# Fitting a helical minibinder to a bacterial cyclase

How can a small helical protein cover a greasy patch that has positive charges along its rim? This was the problem posed by a cyclase from an Acidimicrobiaceae bacterium, where nonpolar side chains, exposed loop backbone and arginines lay close together. Every structure and binding effect described here was computed, and only experiments could confirm them.

Target sequence: MVQRATQSIVVAAAPSAVYSVVVDFDRYCDWVSDLKRIEVIERDDDGRALEVAFRAAAFGRSTKYALRYDYSQAPESLSWHQTWGDVTETMNGSYRFTGSLEVTTIVTYDLEVALAVPVPQFIQARASSRIQRHALVELKTRVEALS

Starting binder, 75 residues: QDSLKEKFKELLERFEELDDDDDDDEEKELLEFLKEVLRKLKEGGSDSKSREYYELEFNIAREVFEDFEEELEEQ

Modelled complex:
């Protein structure tokens, strides 16, 4: 069962500042609280991280997954799809960065999740919503701390 | 297997202690899900793959329950 949801947050920084944090994968373990390890598996011809493996704490255990990134709409948007995962069958998403007077950004996070075990739809929706909210809050906190 | 059953029983006790004033469909669905997983655990034996599967279901449910608890406290 796949859950799709959109959430947004306002970040007090220009879109380029937000985008720079999002693509700085080497720093992710500094600010993503549940992330234990990150590894860039593949880079594109421009040296950008194309496929990235993650080890994180979620659902009372260590979980591993990998995401493949699409830069075709960068820097206004960045999207990805999951290439493999142990507790998720699907984890595809995107960030969209909409600037306001170059001092604020609305970050819109679209996420599509399917868990590897059957759970009722409303439980999966709440789990997915929690994932999105945590990611947006931590991103906001990181970007604003760098400003 | 017995450790996982104990964790389920503790979560069920915490859930029942919330004493929600409304007949909330989400609360009933979460409780029914927890009871069904516990029933399957009692029936399904003790092999490690079944236990890992139910442990994941338990932890998903626990995280959703904690989110529900936080909503009630904010009221």
């Amino acid at each position: 069962m796949v859950q799709r949801a959109t959430q947004s947050i306002v970040v007090a920084a220009a879109p380029s500042a937000v985008y720079s944090v999002v693509v700085d994968f080497d720093r992710y373990c500094d600010w993503v609280s549940d992330l234990k390890r990150i590894e860039v598996i593949e880079r594109d011809d421009d040296g950008r991280a194309l496929e990235v493996a993650f080890r994180a704490a979620a659902f009372g255990r260590s979980t591993k997954y990998a995401l493949r990134y699409d830069y075709s709409q960068a820097p206004e948007s960045l999207s990805w799809h999951q290439t493999w995962g142990d507790v998720t069958e699907t984890m595809n998403g995107s960030y969209r960065f909409t600037g306001s007077l170059e001092v604020t950004t609305i970050v819109t996070y679209d996420l599509e999740v399917a868990l590897a075990v059957p759970v009722p739809q409303f439980i999966q929706a709440r789990a997915s919503s929690r994932i999105q909210r945590h990611a947006l809050v931590e991103l906001k906190t990181r970007v604003e701390a760098l400003s | 297997q017995d450790s996982l059953k104990e964790k389920f029983k503790e979560l069920l006790e915490r859930f029942e202690e919330l004493d929600d004033d409304d007949d909330d469909d989400e609360e009933k669905e979460l409780l029914e899900f927890l009871k069904e997983v516990l029933r399957k655990l009692k029936e399904g034996g003790s092999d490690s793959k079944s236990r890992e599967y139910y442990e994941l279901e338990f932890n998903i449910a626990r995280e959703v329950f904690e989110d529900f608890e936080e909503e009630l406290e904010e009221q």

The binder met the target with its second and third helices. From helix 2, E26, E29, L30 and F33 covered target V119, P120, F122 and I123. Helix 3 ran past the target loops carrying F59 and V117, then presented D67 and E71 to the arginines around target R126. Each mutant was made from the best design so far, called the parent.

## 1. E57D + D67W

E57D + D67W was disfavored by the calculation, and the parent stayed. On binder helix 3, E57 had rested against target V117, while D67 formed salt bridges with target R126, R130 and R133. The mutant could not be placed reliably, so its contacts were unknown. Trading an acid for a bulky indole among arginines was a plausible cost, but the shortening at position 57 may also have mattered.

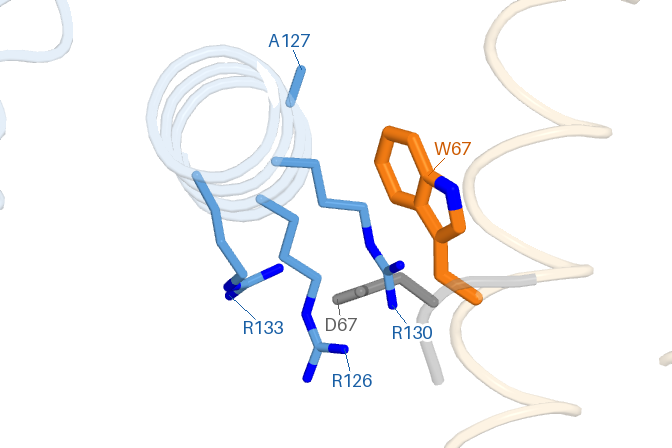
Binder D67W is shown near target R126, R130 and R133, with the old side chain in gray, the new one in orange and target residues in blue. Throughout, dashed lines are the polar contacts of just the one model drawn; a bond that most other predictions lack is treated as absent in the text.

## 2. E52F

E52F made little difference and was not kept. Early in binder helix 3, E52 had formed a salt bridge with target R61, and the phenylalanine lay against that same arginine. Aromatic rings can associate with guanidinium groups, so one interaction may have replaced another, although contacts elsewhere with target P118, I123 and R133 were lost.

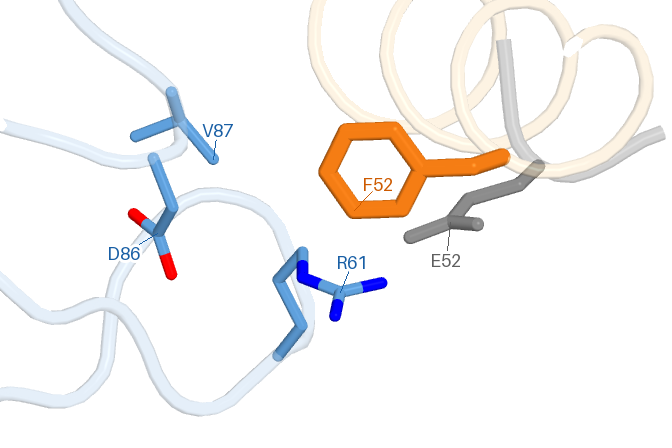
Binder E52F is shown with target R61, D86 and V87.

## 3. E29D + E63Q

For E29D + E63Q, the calculation had no clear preference, and the parent remained. On binder helix 2, the shorter D29 still reached target F122. On helix 3, E63 had touched target F59 and hydrogen-bonded to its backbone, whereas Q63 leaned against target R130. Binder D67 also lost its salt bridge to target R133. The interface appeared to tolerate this rearrangement without profiting from it.

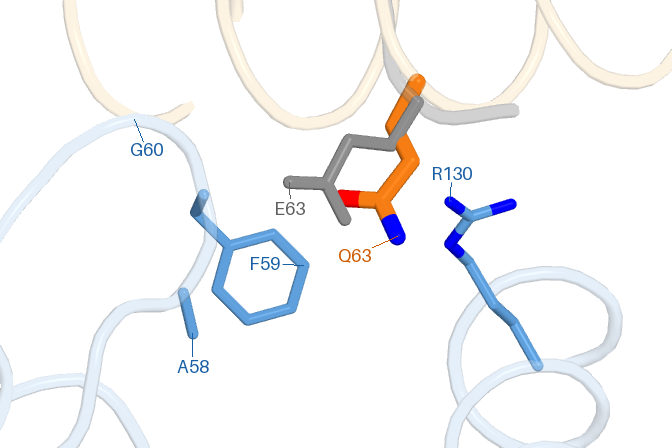
Binder E63Q is shown with target F59, G60 and R130.

## 4. N59D

N59D was favored by the calculation and became the parent. In the middle of binder helix 3, N59 had touched target F59 and G60 and hydrogen-bonded to the F59 backbone. Aspartate gave up that bond but stayed against F59 and formed a salt bridge with target R61. Nearby, binder R62 took up a hydrogen bond to the target F59 backbone, and binder L56 shifted from target F59 to R61. Since asparagine and aspartate are nearly the same size, the new charge pair was the likeliest explanation.

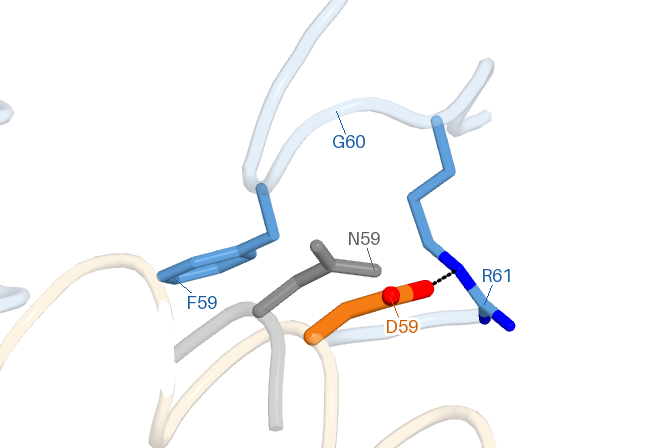
Binder N59D is shown with target F59, G60 and R61.

## 5. E63Q

E63Q alone came out level with the parent and was set aside. Binder Q63 kept the glutamate's contacts with target F59 and R130 but, being neutral, lost the salt bridge to R130. That charge pair seemed dispensable, perhaps offset as binder L30 and V64 regained contact with target I123 and R126, respectively.

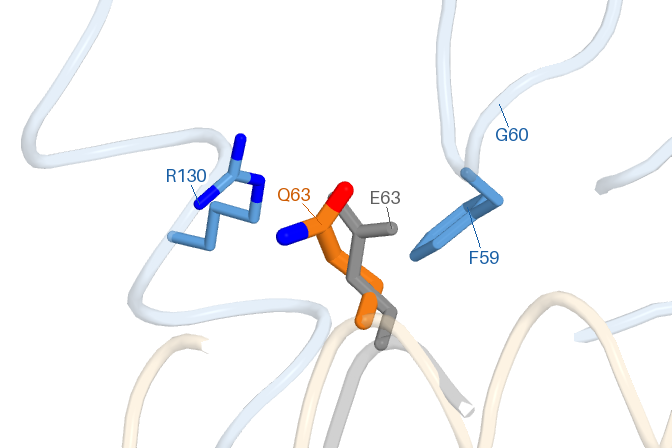
Target F59, G60 and R130 are drawn around binder E63Q.

## 6. Y53K + E63Q

Y53K + E63Q was favored, and both substitutions were carried forward. On binder helix 3, Y53 had lain against target V117 and P118, while lysine touched only V117. Binder Q63 again stayed against target F59 and R130 without the salt bridge. Because E63Q alone had been neutral in this same parent, the gain pointed to Y53K, by itself or in combination. The contacts did not reveal why losing the ring would help.

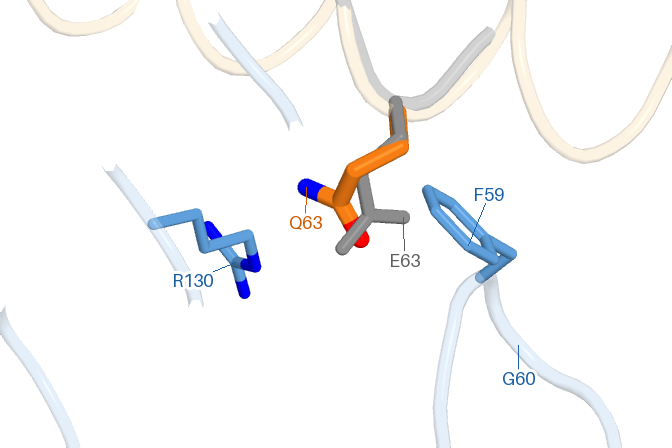
Binder E63Q appears beside target F59, G60 and R130.

## 7. I60L + E69K

I60L + E69K was neither favored nor disfavored, so the parent stayed. At the center of the interface, binder I60 had touched target F59 and L115. Leucine, which branches farther from the backbone, also reached target I123. Binder position 69 made no lasting target contact as either acid or base. Meanwhile, binder F33 slipped away from target V119 and binder E57 from target V117, possibly balancing the added contact.

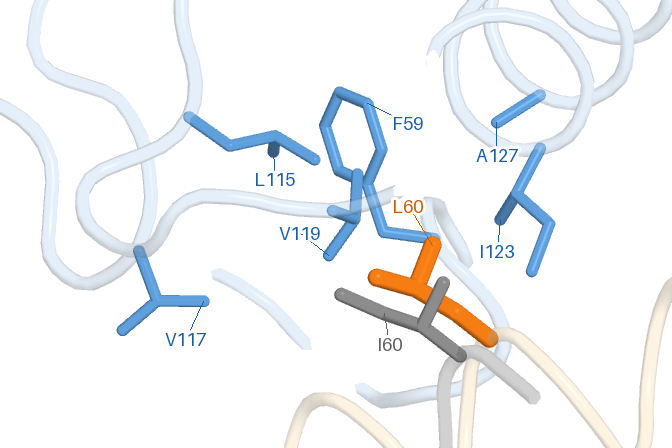
Binder I60L is shown among target F59, L115, V119 and I123.

## 8. K53N + I60L

With K53N + I60L, the calculation favored the mutant, which became the parent. Binder N53 touched target V117 as lysine had, and binder L60 again added target I123 to F59 and L115. Binder D59 settled against target G60 and R61, and binder R62 moved its hydrogen bond to the G60 backbone. The same shifts had appeared in the previous mutant, so they did not explain the different result. That could have reflected asparagine at 53, the retained E69, or the way either combined with leucine.

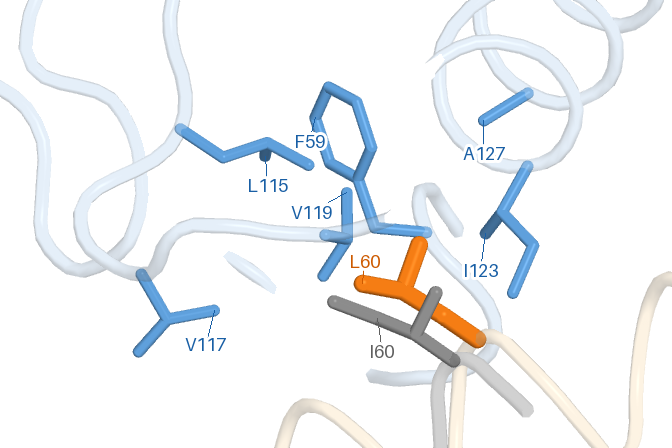
Target F59, L115, V117 and I123 are drawn around binder I60L.

## 9. L60H + D67Y

L60H + D67Y was strongly disfavored and was dropped. Binder L60 had sat among target F59, L115 and I123, while binder D67 only grazed target R126 and R130. No dependable arrangement of the mutant complex emerged. A polar imidazole would probably be costly to bury in that nonpolar patch, and tyrosine removed a negative charge near the arginines, but the two effects could not be separated.

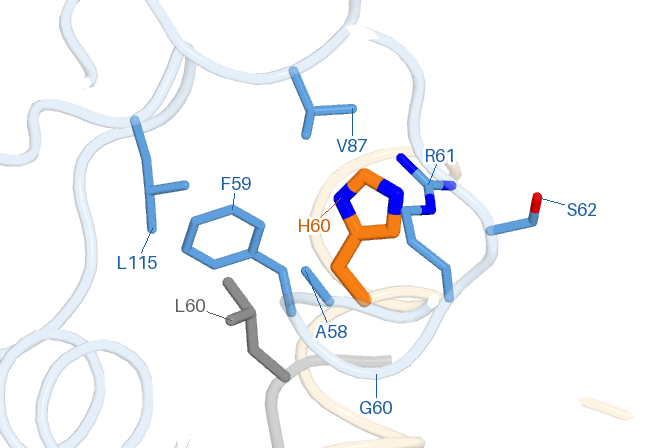
Binder L60H is laid onto the parent's pose, with target F59, G60, R61, V87 and L115.

## 10. L60F + Q63A

L60F + Q63A was disfavored by the calculation, leaving the parent in place. Binder F60 kept the leucine's neighbors and added target V117. Binder Q63 had lain against target G60 and R130, whereas alanine touched target F59 and made a backbone hydrogen bond with R130. Broader contact at position 60 thus did not ensure a better result. The ring may have crowded the site, or the glutamine side chain may have been missed.

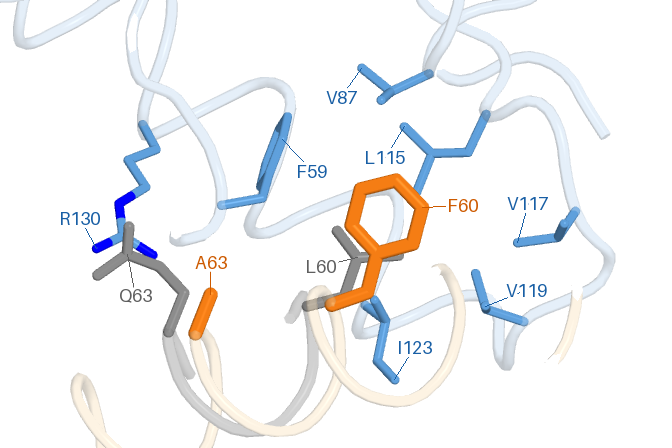
Binder L60F + Q63A is shown with target F59, L115, V117, I123 and R130.

## 11. L30V + N53W

Given L30V + N53W, the calculation disfavored the mutant, and neither substitution was kept. On binder helix 2, V30 touched target F122 as leucine had. Binder W53 extended the asparagine's contact with target V117 to include P118, while binder L56 lost target V87 and binder L60 gained target V119. The indole may have shifted helix 3, though valine's weaker preference for helices offered another explanation.

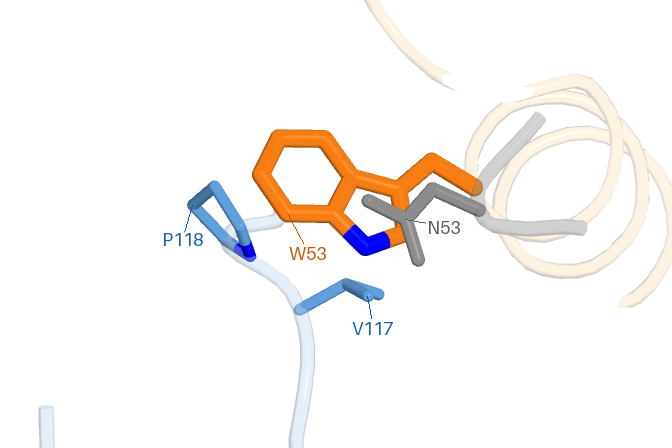
Binder N53W is shown with target V117 and P118.

## 12. N53W + E71R

N53W + E71R was disfavored and discarded. This time binder W53 touched only target V117, like the asparagine it replaced. Near the end of binder helix 3, E71 had formed a salt bridge with target R126, and R71 put a positive charge beside it instead. Repulsion was a reasonable inference, but tryptophan had now appeared in two disfavored mutants and could not be cleared.

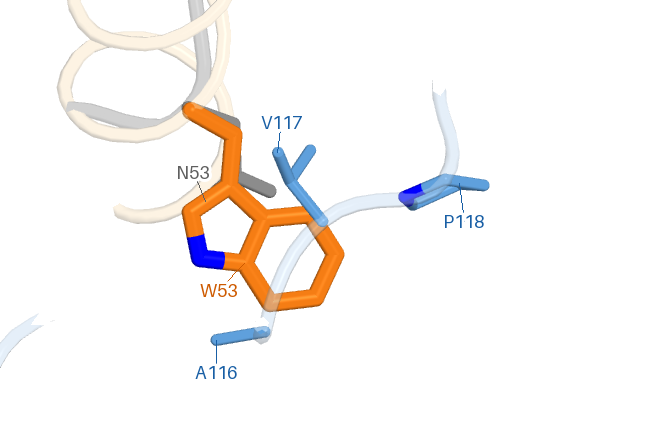
Binder N53W appears beside target A116, V117 and P118.

## 13. D59N + F68N

D59N + F68N was disfavored relative to the parent, which stayed. Binder N59 recovered its hydrogen bond to the target F59 backbone but lost the salt bridge to target R61. Farther along helix 3, binder F68 had rested against target R126, and N68 hydrogen-bonded to it instead. Binder L60 and R62 also lost contacts with target I123 and G60, respectively. The result agreed with the earlier gain from N59D, although removing the aromatic ring may have contributed.

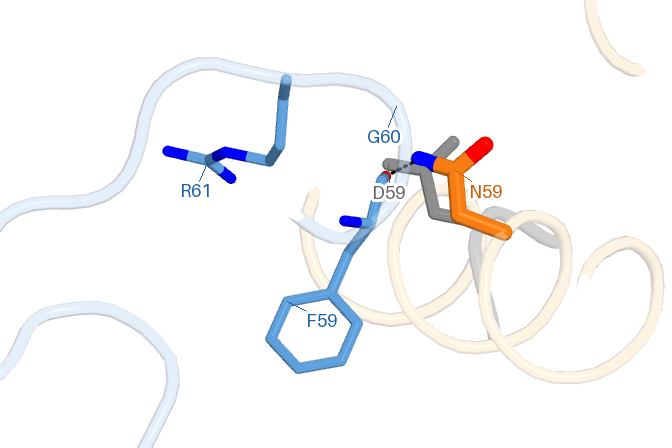
Binder D59N is shown with target F59, G60 and R61.

## 14. K5L + D67E

K5L + D67E was favored by the calculation, and both substitutions entered the parent. Position 5, on binder helix 1, had no persistent target contact before or after. Binder D67 had only brushed target R126 and R130, but glutamate, longer by one methylene, formed salt bridges with both. Binder Q63 gained hydrogen bonds to target R130 and the G60 backbone, and binder F33 returned to target V119. Better reach was the most direct explanation, though an indirect effect of K5L was not excluded.

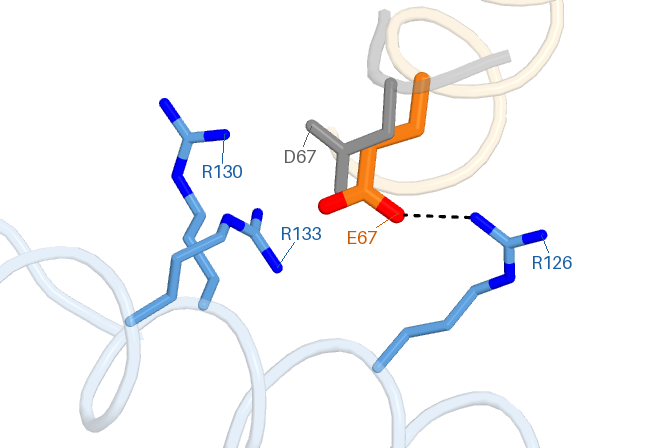
Binder D67E is shown with target R126, R130 and R133.

## 15. E57Q + V64T

Faced with E57Q + V64T, the calculation favored the pair, and both were kept. Binder E57 had made only glancing contact with target V117, P118 and V119. Glutamine settled against V117 and hydrogen-bonded to the P118 backbone, its amide supplying a donor that a carboxylate lacks. Binder V64 had rested on target I123 and R126, which threonine scarcely reached, and binder L30 lost target F122. The new hydrogen bond may have outweighed those losses, but neither substitution was tested alone.

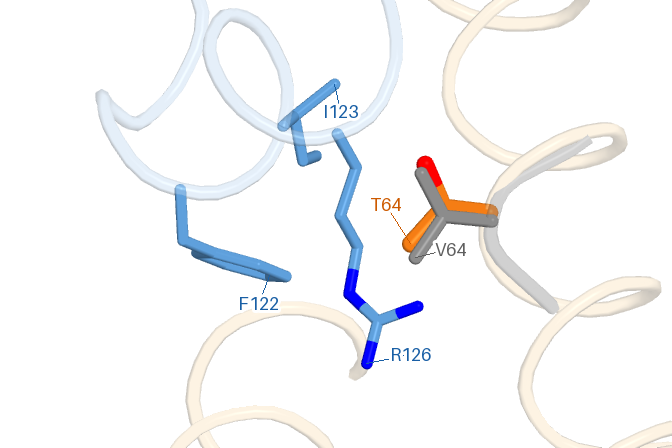
Binder V64T is shown with target F122, I123 and R126.

## 16. N53K

N53K left the prediction essentially unchanged and was not adopted. Both side chains at this binder position touched target V117. In this parent they appeared interchangeable, a caution against crediting the gain in mutant 8 to asparagine alone.

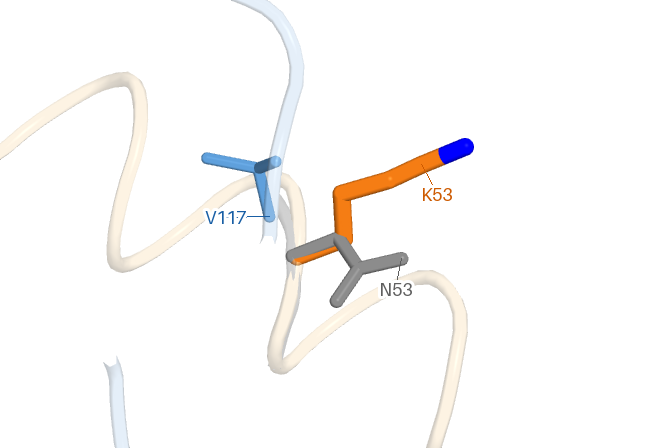
Binder N53K is shown with target V117.

## What the target asked of a binder

The best design was mutant 15, which carried K5L + Y53N + E57Q + N59D + I60L + E63Q + V64T + D67E. The calculation favored it over the start by a large margin and predicted its interface with confidence.

Final sequence: QDSLLEKFKELLERFEELDDDDDDDEEKELLEFLKEVLRKLKEGGSDSKSRENYELQFDLARQTFEEFEEELEEQ

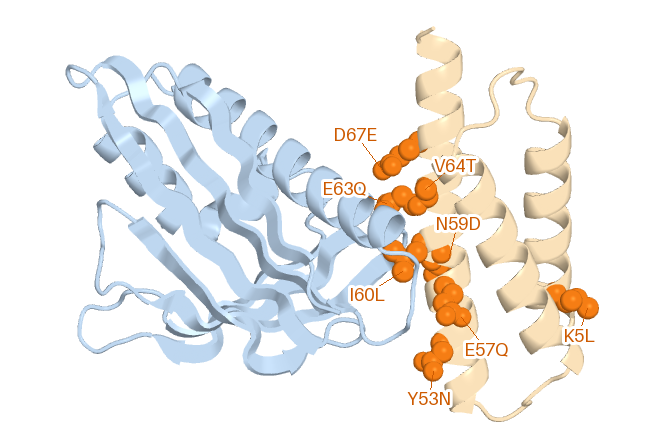
The whole final complex is shown with the target in pale blue, the binder in pale orange and the side chains that differ from the start as orange spheres.

The predictions favored a nonpolar center flanked by well-placed acids. In the center, binder L60 met target F59, L115 and I123, binder L56 met target V87 and V117, and binder F33 covered target V119, P120 and I123. On one flank, binder D59 paired with target R61, the only gain traced to a lone substitution. On the other, binder E67 reached target R126 and R130, with binder E26 and E71 also pairing with R126. Binder positions 26, 33 and 56 were never varied, so their roles rested on modelled contacts alone.

Along the target's loops, the favored design offered hydrogen-bond donors: binder Q57 to the backbone of target P118, and binder R62 and Q63 to that of target G60. At binder position 53, designs with asparagine or lysine fared better than those with aromatic rings.

The predictions argued against histidine or phenylalanine at binder position 60, aromatic residues at 67, tryptophan at 53, a positive charge at 71 and loss of the acid at 59. Apart from the preference at 59, these warnings came entirely from paired substitutions and remained inferences.